The target was a HEPN domain-containing protein from Acidianus.

Target sequence: MMLIRTSAEIYLEEADEFLNKGDLVDACEKYYKAARESIILLAYKYNIHGDNIEDIVTKLAEILGDNIISYWAGASLLYTARKELDAELIKMYRQDVVELVNLANEKFNS

Starting nanobody, numbered sequentially along the chain rather than by an antibody scheme: QVQLQESGGGLVQPGGSLRLSCAASGSISGITPNGWYRQVPGKERELVATISFNGNAGFADSARGRFTISRGNAKNTVYLQMNNLKPEDTAVYYCWSFILGGFSYFTWGQGTQVTVSS

The two are predicted to dock like this:
Amino acid sequence: MMLIRTSAEIYLEEADEFLNKGDLVDACEKYYKAARESIILLAYKYNIHGDNIEDIVTKLAEILGDNIISYWAGASLLYTARKELDAELIKMYRQDVVELVNLANEKFNS
Amino acid sequence: QVQLQESGGGLVQPGGSLRLSCAASGSISGITPNGWYRQVPGKERELVATISFNGNAGFADSARGRFTISRGNAKNTVYLQMNNLKPEDTAVYYCWSFILGGFSYFTWGQGTQVTVSS
Repeated sequence: MMLIRTSAEIYLEEADEFLNKGDLVDACEKYYKAARESIILLAYKYNIHGDNIEDIVTKLAEILGDNIISYWAGASLLYTARKELDAELIKMYRQDVVELVNLANEKFNS
Repeated sequence: QVQLQESGGGLVQPGGSLRLSCAASGSISGITPNGWYRQVPGKERELVATISFNGNAGFADSARGRFTISRGNAKNTVYLQMNNLKPEDTAVYYCWSFILGGFSYFTWGQGTQVTVSS
């Protein structure tokens, strides 16, 4: 039986490939995309609706704890500052994206 | 609107230490990464340190091993401990915050002068 990979996991791997090649802006954009897909998967799992992704994140935090807001903030920073970050700083904020991807994978497949 | 206020700058001898503080006011509902930039007049600003929501710190090469960054208990204050200061650390130091919301943005404080001279 083959495990089905989420779109968020695929985007995370693509982001890591960009980072490893030194394509820093592209890496940040894909990390953000992985984080966004993670939020969408969680929203689907918990039947959460919102006017925008920040509204959805706020509602998810009421269920899953305020750490989800923190992880989303790190992903948002990666996108916003994508032209200013070096690889080491990107790796630091990458951890917030990884937490979202893992959470979504855990809840969606459990 | 979030406002940031830096303190703790001053004149110090090479090899000395300073502790910078940054206090946020105007109400902060979320947890955001915070950090420090510095700028020498006539040059581009340089990211010095940042702290993530997971508590991980990041540093520019020039600061690594000499500076540490931490948050206060209420998460509305960030600190930069600067040890073994060198003349090249002379700059205006700005606290910055990433404000998450429907429209996320960066904000900076007024800056605090650090001068390292013999």

Every structure and binding outcome described here came from computation, and none was measured experimentally.

## Mutant 1: Phe106 to Tyr

The binder's Phe106, in CDR3, rested against target Leu77, Thr80 and Ala81 and was replaced by Tyr. The predicted result was, frankly, a large step backward from the starting design, which remained the incumbent. No reliable bound structure emerged. The added hydroxyl may have been hard to accommodate on this mostly nonpolar patch.

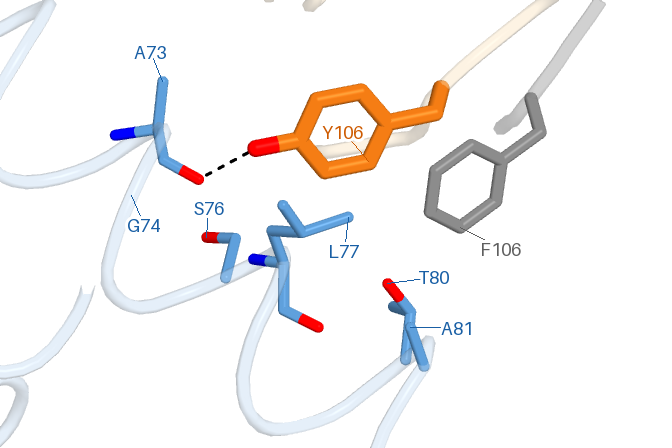
Phe106 to Tyr near target Leu77, Thr80 and Ala81, with the old side chain gray, the new one orange and target residues blue. Each close-up shows one of several predicted models, with close polar atoms joined by dashes; the text goes by what most predictions agree on, which may be fewer bonds.

## Mutant 2: Phe98 to Tyr, Leu100 to Gln

In CDR3, Phe98 lay against target Ser76, Leu77 and Thr80, and Leu100 against Ala73. Once the binder acquired Tyr98 and Gln100, the complex was predicted to be far less stable. Its geometry was uncertain. Both substitutions added polarity at packing positions, a plausible cost that could not be assigned to either alone.

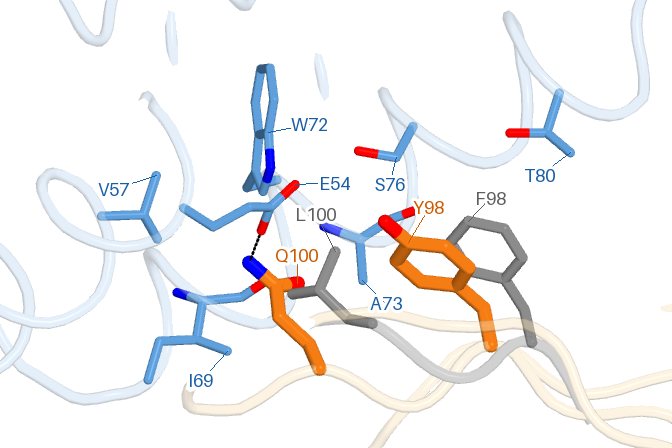
Phe98 to Tyr and Leu100 to Gln, with target Trp72, Ala73, Ser76 and Thr80.

## Mutant 3: Asn54 to Gly

Asn54, in CDR2, only grazed target Tyr71. Its replacement by Gly was classified as roughly neutral for predicted affinity and was not kept. The Gly54 backbone formed a hydrogen bond to target Asp96, without evident net benefit. The Asn side chain had apparently contributed little.

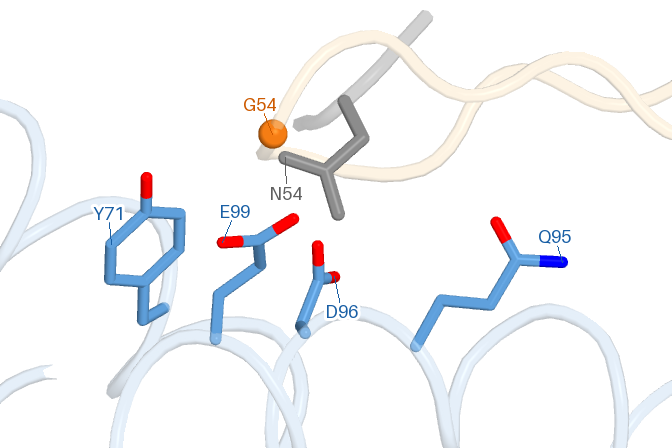
Asn54 to Gly, with target Tyr71 and Asp96.

## Mutant 4: Ser52 to Met, Gly101 to Thr

Ser52 in CDR2 had marginal contact with target Met92, as did Gly101 in CDR3 with target Glu54. All told, the variant carrying Met52 and Thr101 was predicted to bind more weakly than the incumbent. It could not be placed reliably on the target. Either larger residue might have crowded the interface or disturbed its loop.

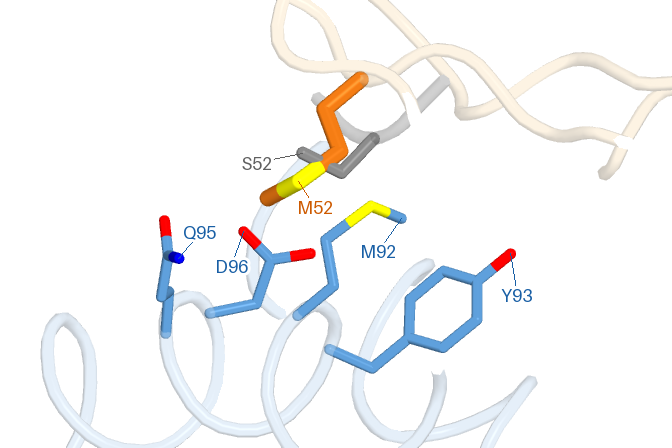
Ser52 to Met, with target Met92, Tyr93 and Asp96.

## Mutant 5: Leu100 to Tyr

The binder's Leu100, which contacted target Ala73, was changed on its own to Tyr. The upshot was poorer predicted binding. Tyr100 reached target Glu54, Ile69 and Trp72 but no longer packed on Ala73. The compact nonpolar fit of Leu was probably worth more than this wider reach.

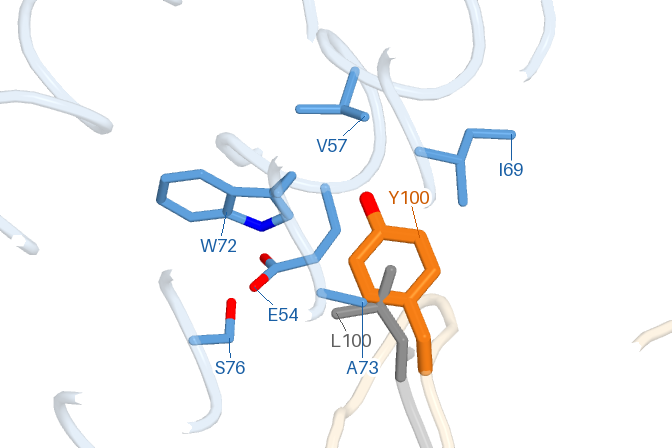
Leu100 to Tyr, with target Glu54, Ile69, Trp72 and Ala73.

## Mutant 6: Phe53 to Asn

Phe53, in CDR2, leaned on target Ser70 and was replaced by Asn. On examination, the prediction was that this reduced binding. Asn53 kept the contact with Ser70 and added a hydrogen bond to it. In this background, the polar interaction seemingly did not compensate for losing the ring.

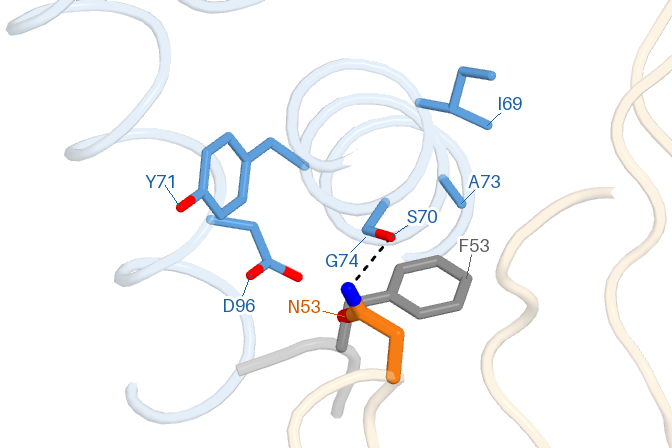
Phe53 to Asn, with target Ser70, Tyr71 and Ala73.

## Mutant 7: Ile31 to Leu, Phe53 to Asn

Phe53 to Asn was next combined with Ile31 to Leu in CDR1. Phe53 had packed against target Ser70, which Ile31 only brushed. In the prediction, this mutant looked like a major setback. No dependable complex was obtained. The loss exceeded that with Asn53 alone, suggesting that the altered branching at position 31 added a cost in this pairing.

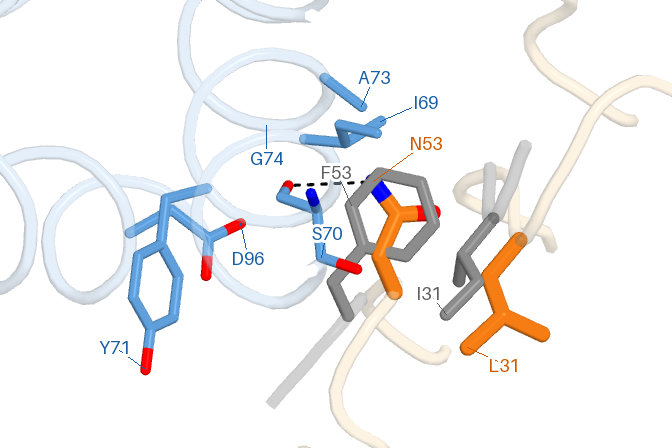
Ile31 to Leu and Phe53 to Asn, with target Ile69, Ser70 and Ala73.

## Mutant 8: Phe106 to Leu

The binder's Phe106, spanning target Leu77, Thr80 and Ala81, was exchanged for Leu. With this substitution, the complex was expected to be less stable. Leu106 retained only Thr80, and binder Thr50 lost its contact with target Met92. Hydrophobicity alone appeared insufficient without the breadth of the ring.

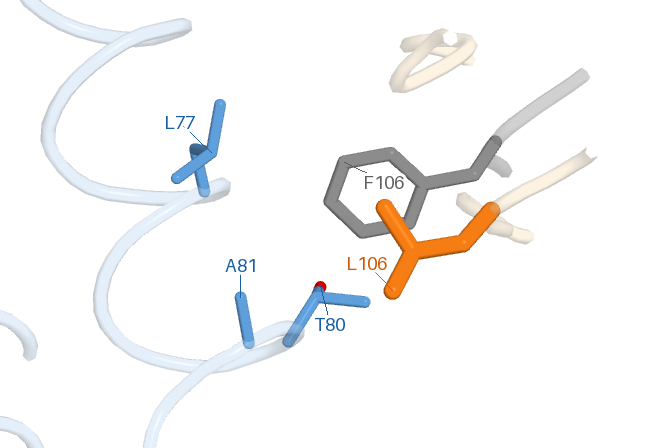
Phe106 to Leu, with target Leu77, Thr80 and Ala81.

## Mutant 9: Pro33 to Tyr, Gly102 to Arg

Pro33 in CDR1 sat against target Ala73 and Leu77, while Gly102 in CDR3 scarcely met target Glu54. The mutant with Tyr33 and Arg102 was classified as enhancing predicted affinity and became the incumbent. Tyr33 preserved both contacts, added target Gly74 and Tyr93, and hydrogen-bonded to Asp96. Arg102 only skimmed target Asn52 and Glu54. The contacts pointed toward Tyr33, whose ring could pack while its hydroxyl reached a carboxylate, but the two substitutions were not separated.

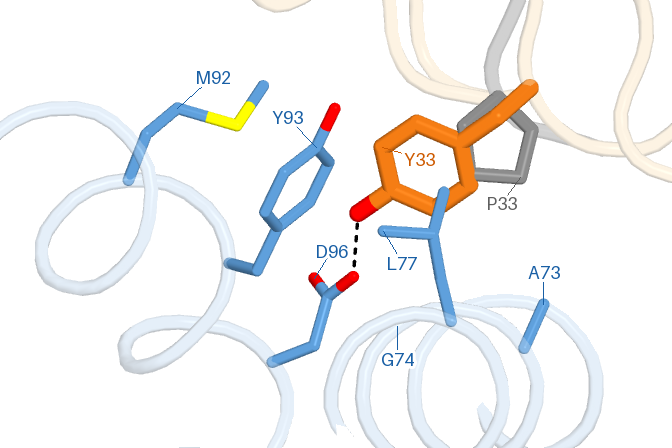
Pro33 to Tyr, with target Ala73, Gly74, Leu77, Tyr93 and Asp96.

## Mutant 10: Phe106 to His

In the new incumbent, Phe106 still covered target Leu77, Thr80 and Ala81, and it was changed to His. Overall, the variant was predicted to bind far more weakly. It yielded no trustworthy bound arrangement. As with Tyr, a ring bearing polar atoms seemed a poor substitute for Phe.

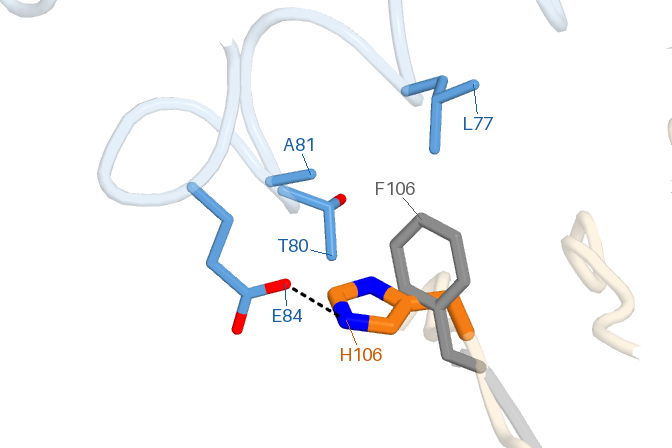
Phe106 to His, with target Leu77, Thr80, Ala81 and Glu84.

## Mutant 11: Gly58 to Leu, Gly101 to Pro

Two binder glycines were replaced: Gly58 in CDR2, lightly touching target Leu89 and Met92, by Leu, and Gly101, at the fringe of target Glu54, by Pro. The net result was much worse predicted binding. Leu58 packed against Met92 and Pro101 stayed peripheral, but binder Thr50 lost Met92 and binder Phe106 lost target Ala81. Pro may have constrained CDR3 unfavorably, although Leu58 could also have been responsible.

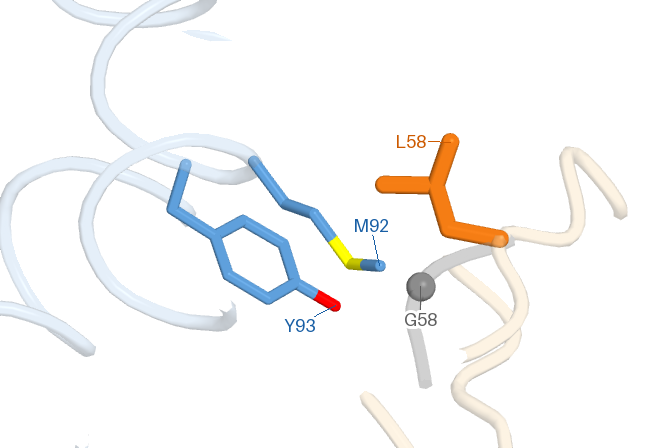
Gly58 to Leu, with target Met92 and Tyr93.

## Mutant 12: Phe53 to Asn

The binder's Phe53, still against target Ser70, was again changed to Asn, now alongside Tyr33 and Arg102. The predicted call was enhanced binding, and this mutant became the incumbent. Asn53 made no persistent target contact. Elsewhere, binder Arg45 gained packing with target Glu84, binder Ala60 met target Leu89, and the backbone of binder Asp61 hydrogen-bonded to target Asp86. Removing the ring may have let this version of the binder settle differently. Since the same substitution had been unfavorable earlier, its value evidently depended on the background.

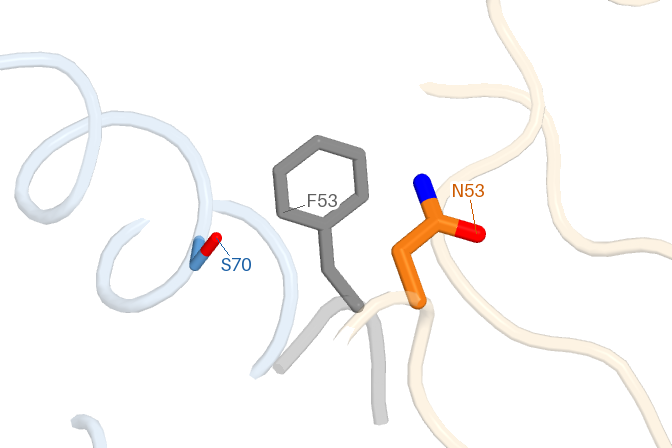
Phe53 to Asn, with target Ser70.

## Mutant 13: Tyr33 to Leu

The binder's Tyr33, which now contacted target Ala73, Gly74, Leu77, Met92 and Tyr93 and hydrogen-bonded to Asp96, was replaced by Leu. The mutant looked like a substantial step backward in predicted binding. Leu33 kept only Ala73, Leu77 and Tyr93. Binder Thr32 and Thr50 lost target Ala73 and Met92, respectively, and binder Leu47 traded target Glu84 for Leu89. Leu presumably lacked the reach and polar tip to bridge this surface.

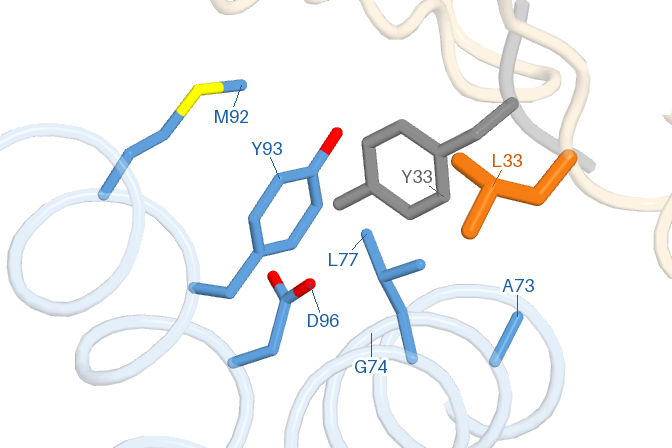
Tyr33 to Leu, with target Ala73, Leu77, Tyr93 and Asp96.

## Mutant 14: Tyr33 to Val

The same Tyr33, extending from target Ala73 to Asp96, was changed to Val. Given this substitution, the modelled complex was less stable than the incumbent's. Val33 touched only target Leu77, and binder Arg45, Thr50 and Ala60 each lost a packing contact. This again supported a role for Tyr, although the contacts did not explain why Val cost less than Leu.

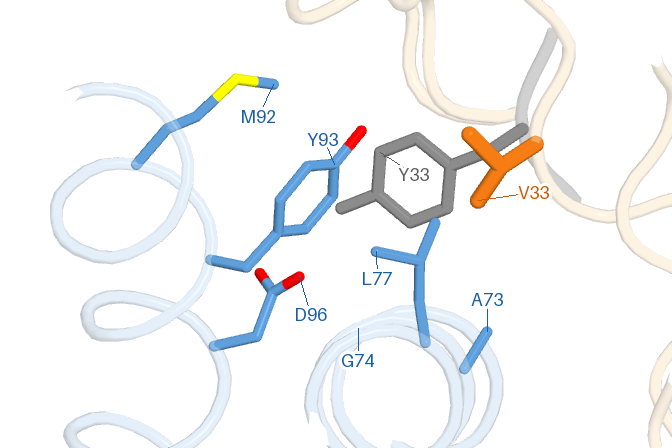
Tyr33 to Val, with target Ala73, Leu77, Tyr93 and Asp96.

## Mutant 15: Phe106 to Val

Val was introduced in place of binder Phe106, over target Leu77, Thr80 and Ala81. The mutant was classified as strongly reducing predicted affinity. Val106 hardly reached Thr80. Binder Arg45 and Leu47 lost packing with target Glu84, though Leu47 gained Leu89, and binder Tyr33 lost target Met92. The short side chain probably left the patch uncovered, affecting how the rest of the binder sat.

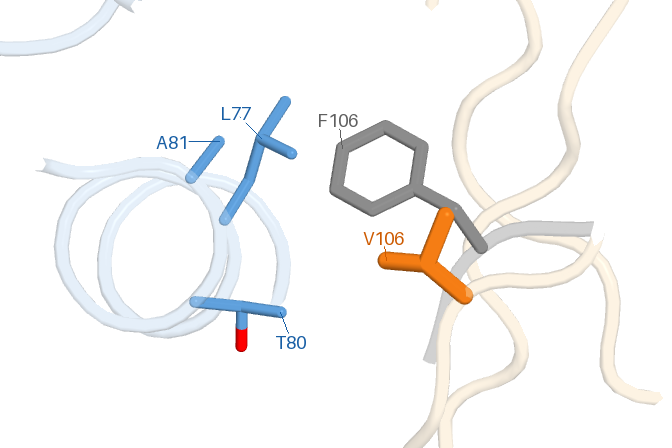
Phe106 to Val, with target Leu77, Thr80 and Ala81.

## Mutant 16: Ser104 to Thr

Ser104, in CDR3, made glancing contact with target Ser76 and Thr80 and was changed to Thr. On balance, the variant was predicted to bind much more weakly. Thr104 formed a hydrogen bond to target Glu54, so its contacts did not account for the loss. Its branched side chain may have favored a less suitable loop conformation.

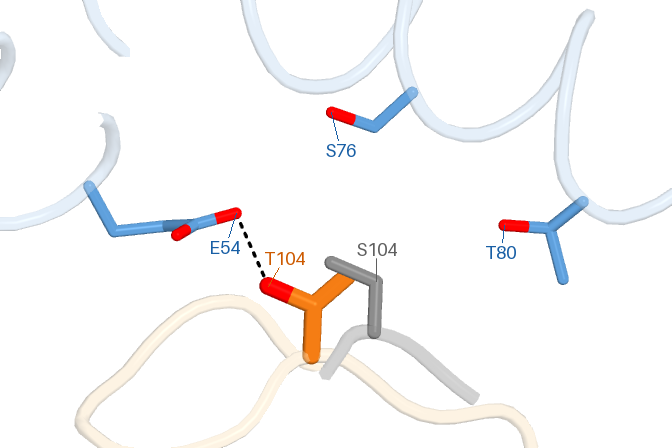
Ser104 to Thr, with target Glu54, Ser76 and Thr80.

## Mutant 17: Gly58 to Lys

The binder's Gly58, only loosely adjacent to target Leu89 and Met92, was replaced by Lys. The upshot was far better predicted binding, and the mutant became the incumbent. Lys58 packed against target Met92 and Tyr93, and the binder shifted on the target. Its framework Tyr37 gained packing and hydrogen bonds with target Asp86, including one to the backbone. Meanwhile, binder Thr32 lost target Ala73, and binder Tyr33 lost both Met92 and its bond to Asp96. Lys58 formed no salt bridge, so the benefit likely came from packing by its long, flexible chain and from the new orientation.

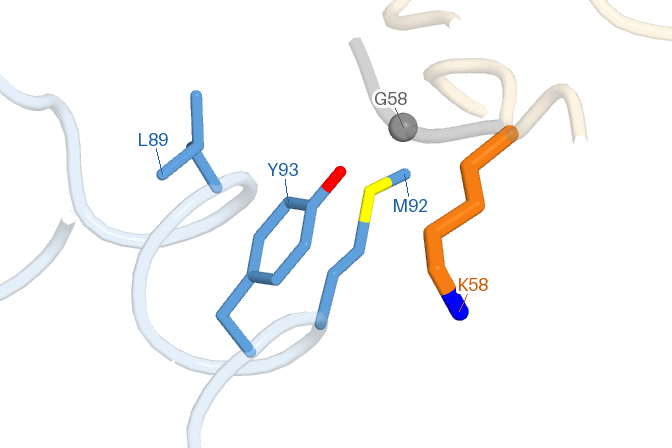
Gly58 to Lys, with target Leu89, Met92 and Tyr93.

## Mutant 18: Ser104 to Pro

The binder's Ser104, now just brushing target Thr80, was changed to Pro. The predicted call was essentially unchanged binding, and the incumbent was retained. Pro104 made only faint contact with target Ser76 and Thr80. The Ser hydroxyl thus seemed dispensable here, and the earlier cost of Thr may have been specific to its shape or to the previous orientation.

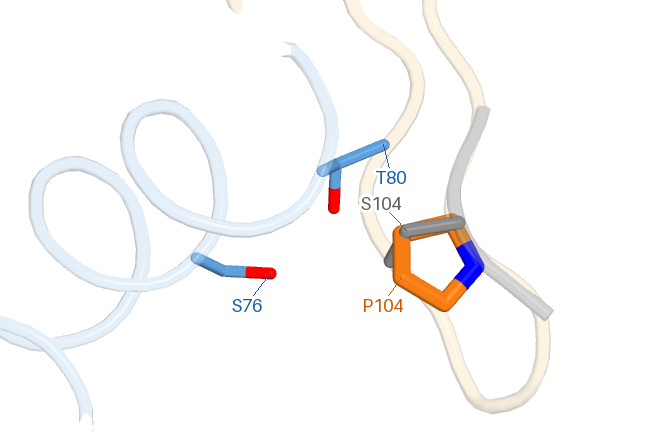
Ser104 to Pro, with target Ser76 and Thr80.

## The resulting design

The best design was mutant 17, carrying Pro33 to Tyr, Phe53 to Asn, Gly58 to Lys and Gly102 to Arg. Its interface was modelled with confidence, and its predicted binding was far better than that of the starting design.

Final sequence: QVQLQESGGGLVQPGGSLRLSCAASGSISGITYNGWYRQVPGKERELVATISNNGNAKFADSARGRFTISRGNAKNTVYLQMNNLKPEDTAVYYCWSFILGRFSYFTWGQGTQVTVSS

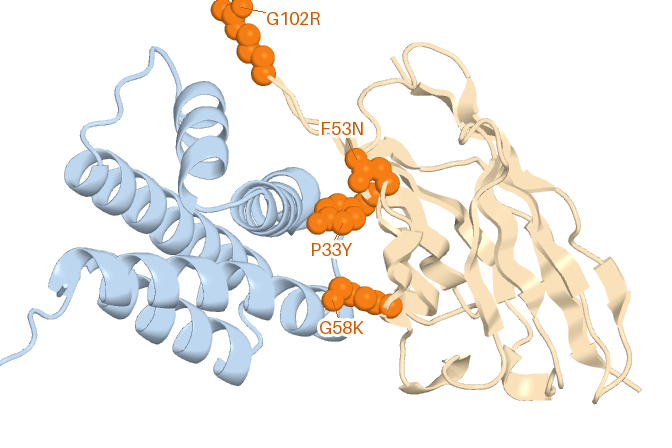
The final complex, with the target pale blue, the binder pale orange and the side chains that differ from the start as orange spheres.

The predictions favored nonpolar CDR3 side chains along the target helix from Ala73 to Ala81. Binder Leu100 covered Ala73, Phe98 lay on Ser76, Leu77 and Thr80, and Phe106 ended against Leu77, Ala81 and Glu84. Position 106 appeared to need a broad, nonpolar ring, since Tyr, His, Leu and Val all fared worse. At binder position 33, Tyr was preferred to Leu or Val and bridged target Ala73, Leu77 and Tyr93.

Around target Met92 and Tyr93, the predictions favored the long chain of binder Lys58, with Thr50 hydrogen-bonding to Tyr93. Binder Trp96 and Leu47 covered target Leu89. The framework supplied hydrogen bonds to the acidic residues, from Trp108 to target Glu84, from Tyr37 and the Leu47 backbone to Asp86, and from the Asp61 backbone to Glu88, although that last pairing also brought like charges together. These supporting positions were not varied.

The predictions argued against shrinking the aromatic residues at binder positions 33 and 106, adding polarity to the CDR3 packing residues, or placing Thr at 104. Both double mutants that replaced Gly101 also lost ground. A new hydrogen bond did not by itself bring improvement, and Asn53 was favored only once Tyr33 and Arg102 were present.